User: What is the target, and where does the binder sit?

Model: The target is ParB, a chromosome partitioning protein from Eubacteriales, possibly just one domain of it. The site spans an N-terminal helical region and a hydrophobic surface toward the C-terminus.

User: The target sequence is: MDEGRIALTPAVELSYLTHEEQQALLNEIEYADATPSLSQAQRLRGFSRQGRLNADVIFAVMSEEKANQKEQIRFPKEEIQKYFPKSYTGKDMQNTILKLLEKWQRQRERNAREER

The starting binder, a 93-residue minibinder, is: DEEEQEERVLNFRALIRELKRRVRRRYRRGMRGLQREFRELKQEIRAEHGEGSEEEEVMLELLKVVFKAFMKNMRRRFRRKMRELERLEEELS

Modelled complex:
Amino acid sequence: MDEGRIALTPAVELSYLTHEEQQALLNEIEYADATPSLSQAQRLRGFSRQGRLNADVIFAVMSEEKANQKEQIRFPKEEIQKYFPKSYTGKDMQNTILKLLEKWQRQRERNAREER
Amino acid sequence: DEEEQEERVLNFRALIRELKRRVRRRYRRGMRGLQREFRELKQEIRAEHGEGSEEEEVMLELLKVVFKAFMKNMRRRFRRKMRELERLEEELS
């Protein structure tokens, strides 16, 4: 009877999950790199229809296509070299960067102890 | 049934709105923490090296580049997450 057109979107598919399944999904989305694709949403709904959808399945489905797309911060040598004197070798630059990262790690550890 | 589905849609929209609030709060907290770490590390670098030394200047400039990259990355991730959550809300309207 309806107009016969159903928008095939992730949110519409996910709206068919139970209230508890929706909550578990959004808890996972909070930490994931992306929201579910349409394909992932359809699979989640499929598991929900079978009564098999839980937090572990949600995590597994959402992780499958993104395993090789981890977020990284990168510093190409060419972009940072301009901040070093020309007398610095690649080893000098590496050592300087490592010193900075080491200082940062120590600061983060001190801040974590103080927040305890 | 159709009433149950409408209730699930309303619940899902409410959960998305709550998640958006949590994401904003986490971002603000994370940004403030990063800025604090930047200030503290700058002070440590100045204390370790002679004021105005070449080594101090290199370390401070590198620190600025690194923290700008981290801040830019945090903003990018936050904006992407918010756009995706807003898209989910629009799909339900």

How should I read the results?

Model: All structures and binding outcomes here are computed predictions, not measurements. Each candidate mutates the parent sequence, the best binder so far, and its mutations carry forward only if it improves on it.

User: Imagine a candidate with L41M, R77Y and E91L. How does its affinity compare?

Model: Predicted affinity is far lower. In the parent, L41 in helix 1 rests against target K103 and W104, while in helix 2 R77 touches target E71 and E91 hydrogen-bonds to the target's A11 backbone. The candidate has no reliable pose, so the cause is unclear.

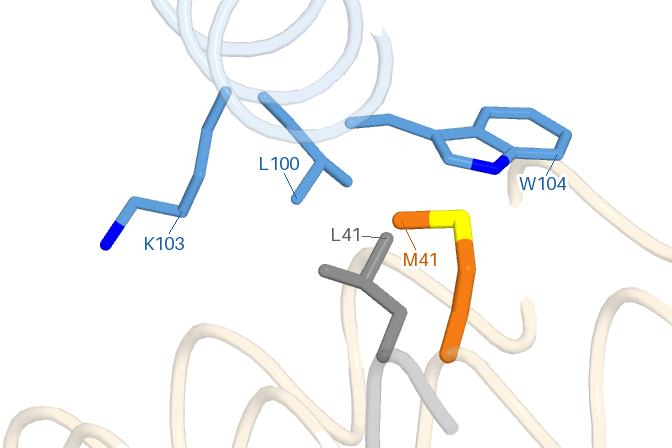
L41M near target L100, K103 and W104, with the old side chain gray, the new one orange and target residues blue. Only one of the repeated predictions is pictured each time, with dashes for its possible hydrogen bonds; the text follows the consensus of the predictions, so the two can differ.

User: Do L19V and L62F make the binder stickier?

Model: No, it is predicted to be much less sticky. The shorter V19 in helix 1 keeps target L26 and E30 but loses I29. F62 in helix 2 keeps target F84, I97 and L100 but loses T96. Binder L63 and F67 also lose contact, so the ring may crowd this hydrophobic patch.

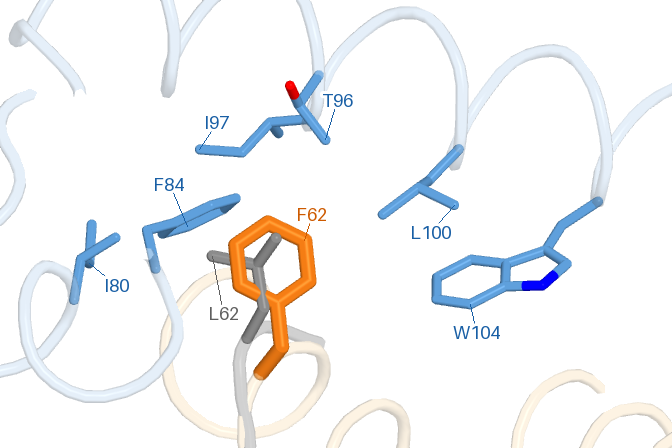
L62F among target F84, T96, I97 and L100.

User: Do L15I, E44M and F70M leave affinity intact?

Model: No, predicted affinity drops sharply. Originally L15 lies against target Q22, Q23 and L26, F70 meets target I73 and W104, and E44 only grazes target K103. Disturbing hydrophobic packing on both helices may be responsible, but no dependable pose emerges.

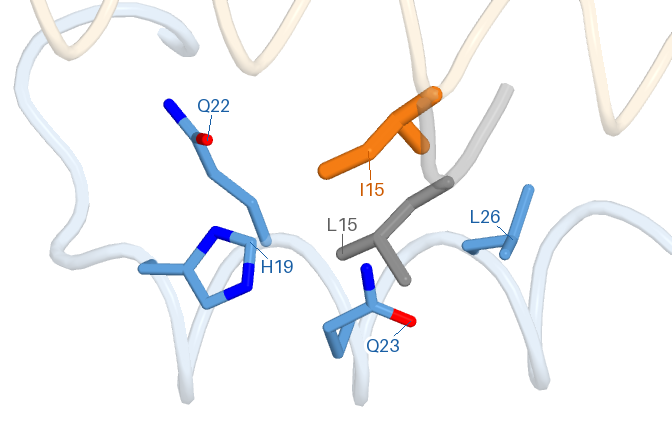
L15I beside target Q22, Q23 and L26.

User: Is L15S, M59V and E91V a gain-of-binding combination?

Model: No, it loses heavily in the prediction. S15 trades leucine's packing for a hydrogen bond to target Q23, and V59 no longer reaches target L100. V91 still touches target T9 and A11 but cannot hydrogen-bond through its side chain.

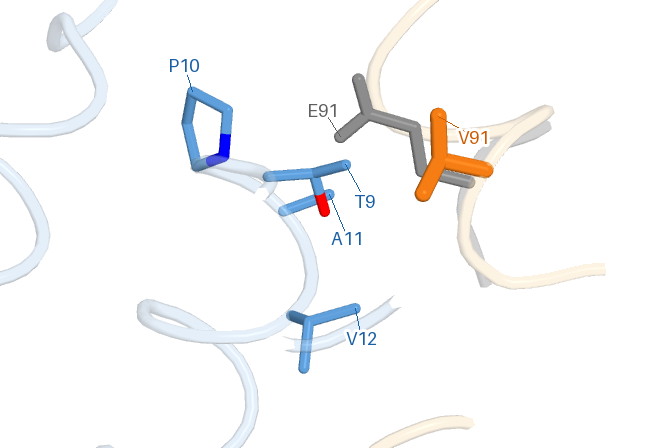
E91V near target T9 and A11.

User: With F12S and E40N, would the binder hold on more firmly?

Model: No, far less firmly, by prediction, and its placement becomes uncertain. In helix 1, F12 nestles among target A11, L14, S15, Q22 and L26, while E40 merely brushes target Q107. Losing the ring is the likelier cause, though it is not tested alone.

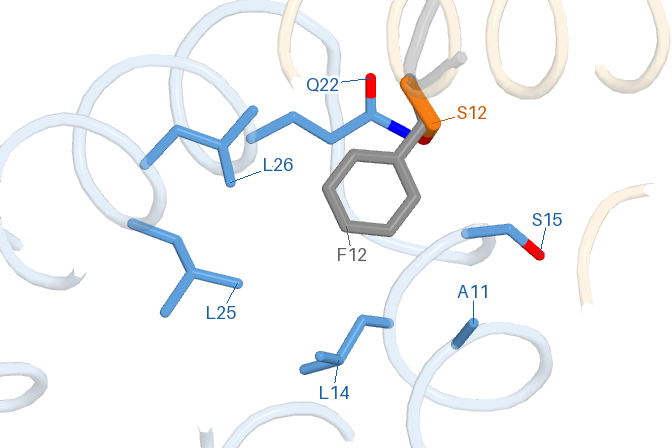
F12S laid onto the earlier design's pose, near target A11, L14, Q22 and L26.

User: Would E7T and E48Y compromise the hold?

Model: Unlikely; the predicted hold stays about the same. E7 hardly reaches target H19, E48 forms a salt bridge with target K103, and neither replacement makes lasting contact. That helix 1 bridge seems dispensable.

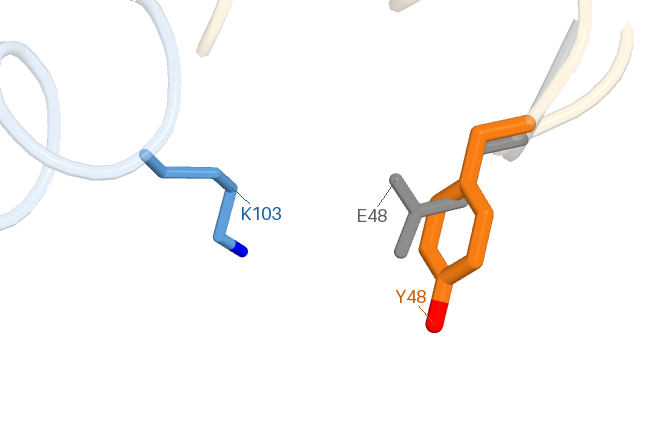
E48Y near target K103.

User: How does affinity compare with I16M, R22V and E91Q?

Model: It is predicted to be much lower. M16 still meets target L26, and Q91 keeps glutamate's contacts. The clearest loss is binder R22's salt bridge to target E30, which valine cannot make, although the mutations share the outcome.

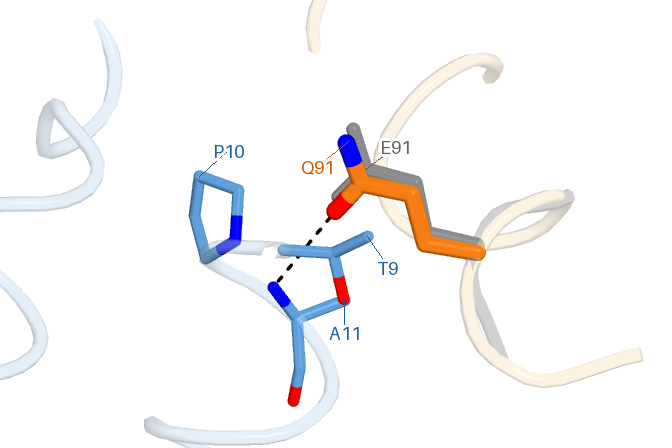
E91Q beside target T9, P10 and A11.

User: Do E40Q, E61N and E91Q make it stickier?

Model: Yes, it is predicted to be stickier, and this becomes the parent sequence. E40 and E61 scarcely touch the target, whereas Q40 packs against target Q107 and hydrogen-bonds to N111, and N61 in helix 2 rests on target Y83. Q91 retains its bond to the target's A11 backbone. Neutral amides may suit these edges better than acids, but none is tested alone.

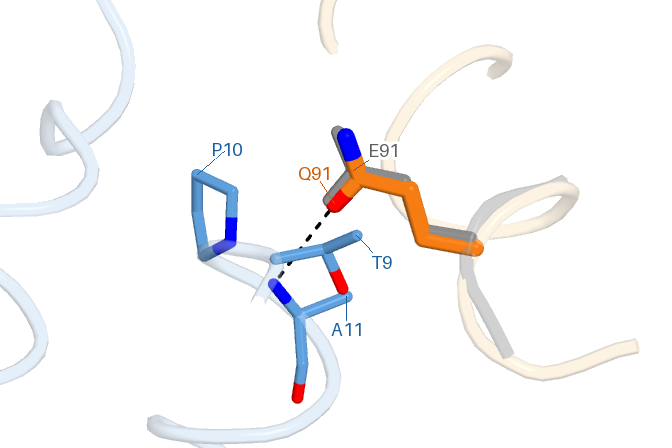
E91Q with target T9, P10 and A11.

User: Do L62A and K81L leave affinity intact?

Model: Predicted affinity actually increases, and both join the parent sequence. A62 keeps only target F84, yet binder N61 gains a hydrogen bond to the target's Y83 backbone and K64 meets that ring, perhaps because helix 2 settles closer. L81 exchanges lysine's backbone hydrogen bonds at target I29, E30 and A32 for packing on D33 and A34. Binder R26 shifts its salt bridge from target E30 to D33.

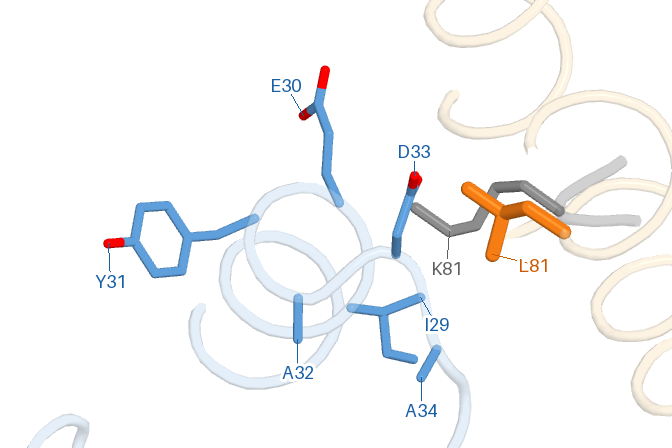
K81L alongside target I29 through A34.

User: Do L34F, V66F and R76A gain binding?

Model: No, a large loss is predicted. F34 touches target W104 as leucine does, but A76 gives up the salt bridge to target E71. F66 moves from valine's partners, target F75 and L100, to L101 and W104, suggesting a poor fit for the ring.

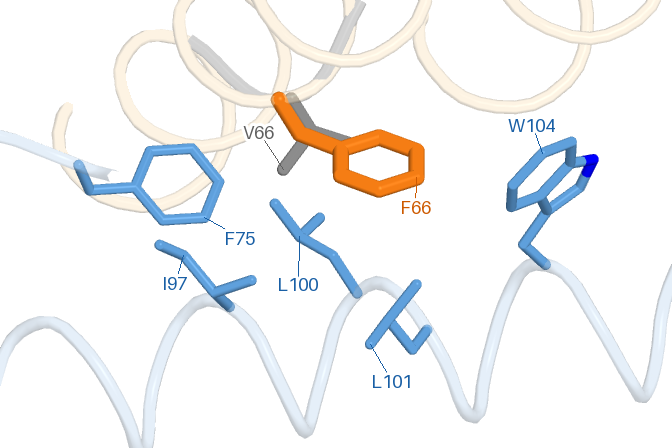
V66F among target F75, L100, L101 and W104.

User: Would R8F, N73Y and L92E give a firmer hold?

Model: No, the modelled hold is less firm. F8 loses arginine's hydrogen bond to the target's Y16 backbone and its packing on L17 and T18. E92 puts a charge where leucine covers target A11 and hardly makes contact. Y73 adds target E71 to its contact with I73, apparently without compensating.

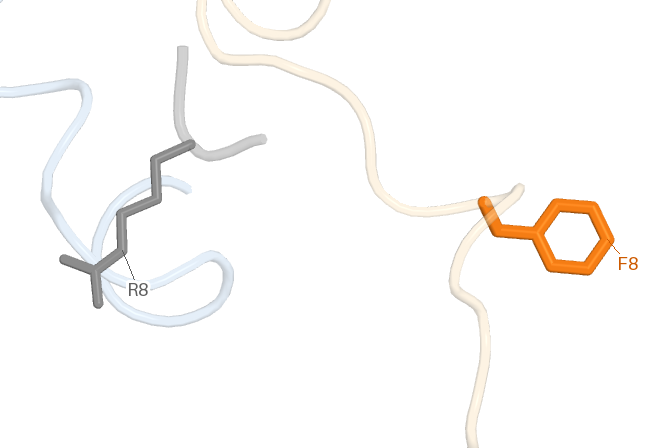
R8F with the old binder laid onto the new pose, where no target residue is close enough to draw.

User: Would L81I, E84M and Q91M compromise the hold?

Model: Yes, severely, according to the prediction. These helix 2 positions keep their packing partners, but M84 loses the hydrogen bonds to target T35 and M91 loses the one to target A11. Packing alone may not replace those polar links.

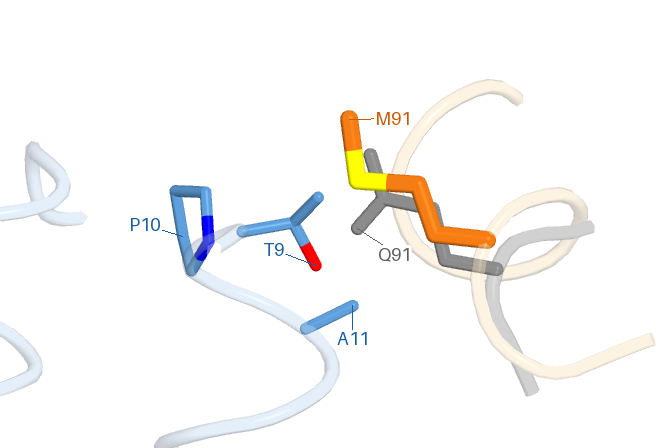
Q91M near target T9, P10 and A11.

User: Imagine R26F, F70V and R80N. How does affinity compare?

Model: Predicted affinity is far lower. F26 and N80 abandon salt bridges to target D33 and E71, respectively. F70 spans target I73, L101 and W104, whereas valine just grazes I73, probably leaving that hydrophobic surface uncovered.

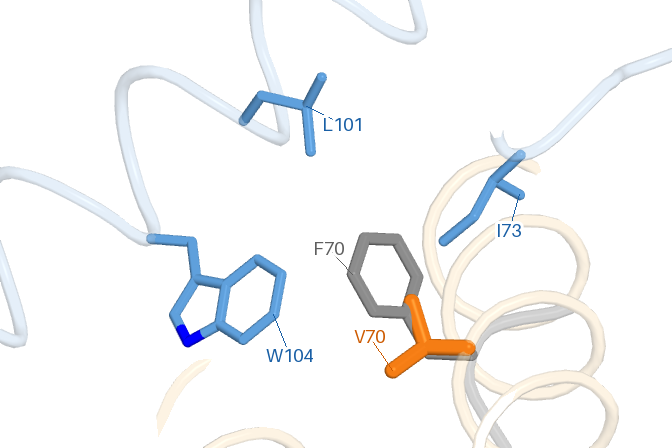
F70V facing target I73, L101 and W104.

User: Do V66W, A69F and R77Y make it stickier?

Model: No, it is predicted to be less sticky. W66 keeps target F75 but swaps L100 for L101 and W104, and F69 adds target I73. Y77 loses arginine's salt bridge to target D33. Binder R8 also loses contacts, so the bulky rings may shift the whole binder.

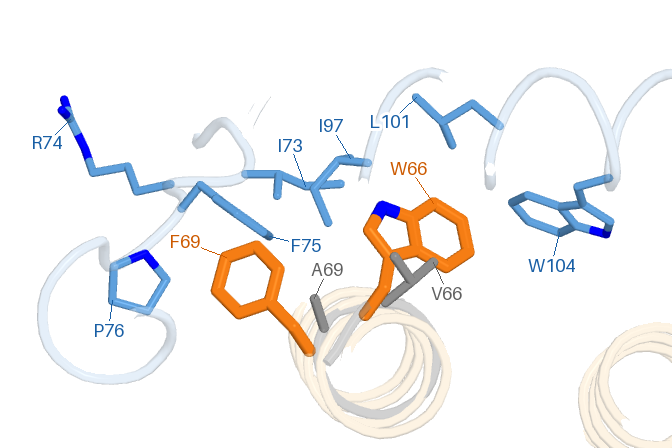
V66W and A69F near target I73, F75, L101 and W104.

User: Do Q5A, E37D and E44T leave affinity intact?

Model: Yes, predicted affinity is roughly intact. A5 loses hydrogen bonds to target S15, while D37 and T44 lose salt bridges to target R108 and R110. D37 still hydrogen-bonds to target W104. The lost helix 1 links may be exposed enough for water to replace them cheaply.

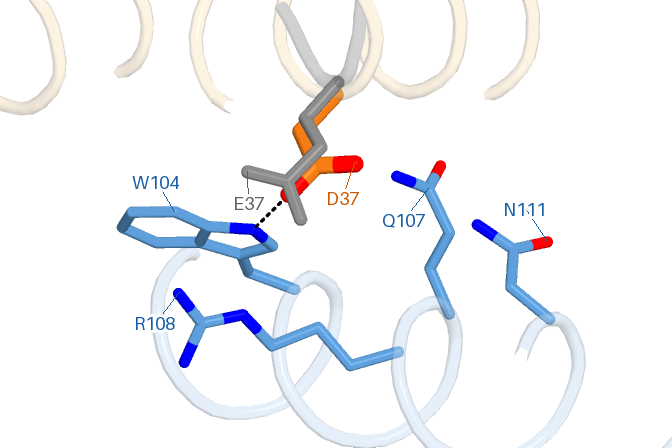
E37D near target W104 and R108.

User: Do L63M, R80E and E84M gain binding?

Model: No, predicted binding is neutral, so the parent sequence stays. M63 keeps target L100, E80 loses the bridge to target E71, and M84 replaces hydrogen bonds with packing on target A34 and T35. Tolerance of E84M here points toward L81I or Q91M in the earlier loss.

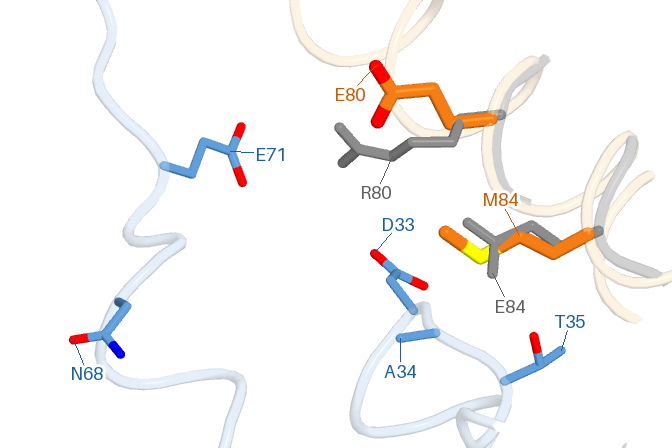
E84M and R80E near target A34, T35 and E71.

User: With R8W, V66M and E84I, would it hold more firmly?

Model: No, the predicted hold is much weaker. W8 lies along target S15 through T18 without arginine's hydrogen bonds, and I84 leaves target T35 for D33 and A34. M66 adds target I97, L101 and W104, but touching more need not mean fitting better.

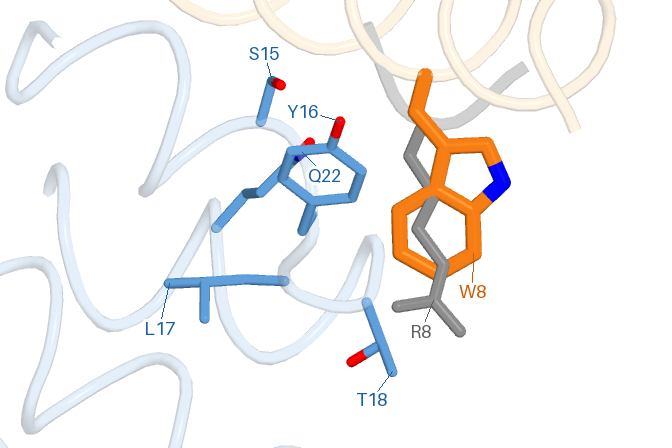
R8W along target S15, Y16, L17 and T18.

User: Would F12R and E37Y compromise the hold?

Model: Yes, the predicted loss is large, with no trustworthy pose. R12 would put a charge where phenylalanine meets target L14, L25 and L26. Y37 replaces an acid that bonds to target W104 and R108. Either could contribute, though F12S also accompanies a lost pose.

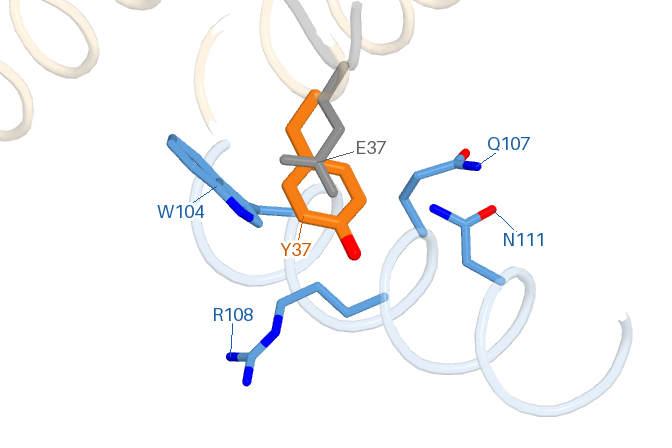
E37Y near target W104 and R108.

User: How does affinity compare with R26E, M59V and L92V?

Model: It is predicted to be lower. E26 loses the bridge to target D33 and sits near the like-charged target E30. V59 largely withdraws from target K99 and L100, while V92 keeps target A11. Repulsion and lost packing are both plausible causes.

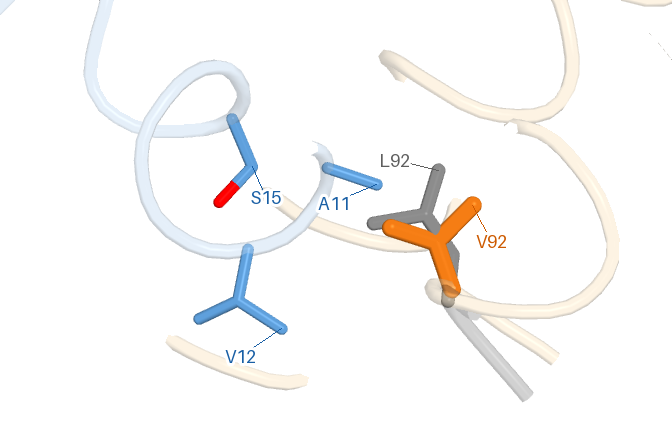
L92V near target A11, V12 and S15.

User: Which design is best overall?

Model: The one carrying E40Q, E61N, L62A, K81L and E91Q, which has a confidently modelled interface and is predicted to bind better than the start.

Its sequence is: DEEEQEERVLNFRALIRELKRRVRRRYRRGMRGLQREFRQLKQEIRAEHGEGSEEEEVMLNALKVVFKAFMKNMRRRFRRLMRELERLEEQLS

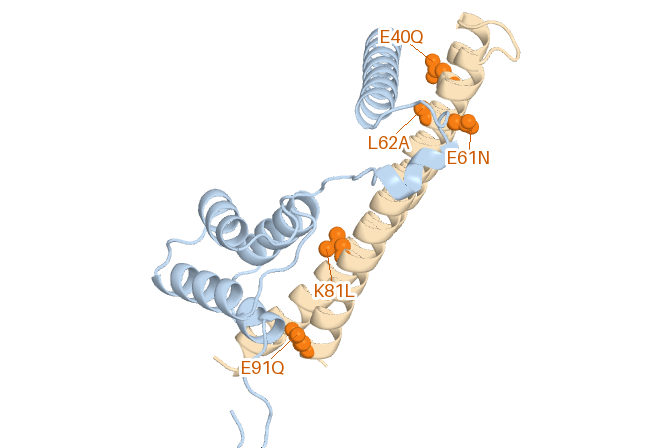
The final complex, with the target pale blue, the binder pale orange and side chains that differ from the start as orange spheres.

User: What does this target want from a binder?

Model: The predictions favor hydrophobic packing in two regions, though combined mutations make each assignment an inference. Binder F12, L15 and L19 cover the area around target L26. Binder M59, V66 and F70 cover the surface formed by target F75, L100, L101 and W104, with a small residue at binder position 62.

They also favor arginines at binder 22 and 26 facing acidic target E30 and D33, leucine at 81, amides at 40 and 61, and hydrogen-bonding side chains at 8 and 91. Salt bridges from binder 44, 48 and 80 appear optional. The predictions argue against replacing F12 or F70, enlarging 62 or 66, shortening 59, or placing an acid at 26.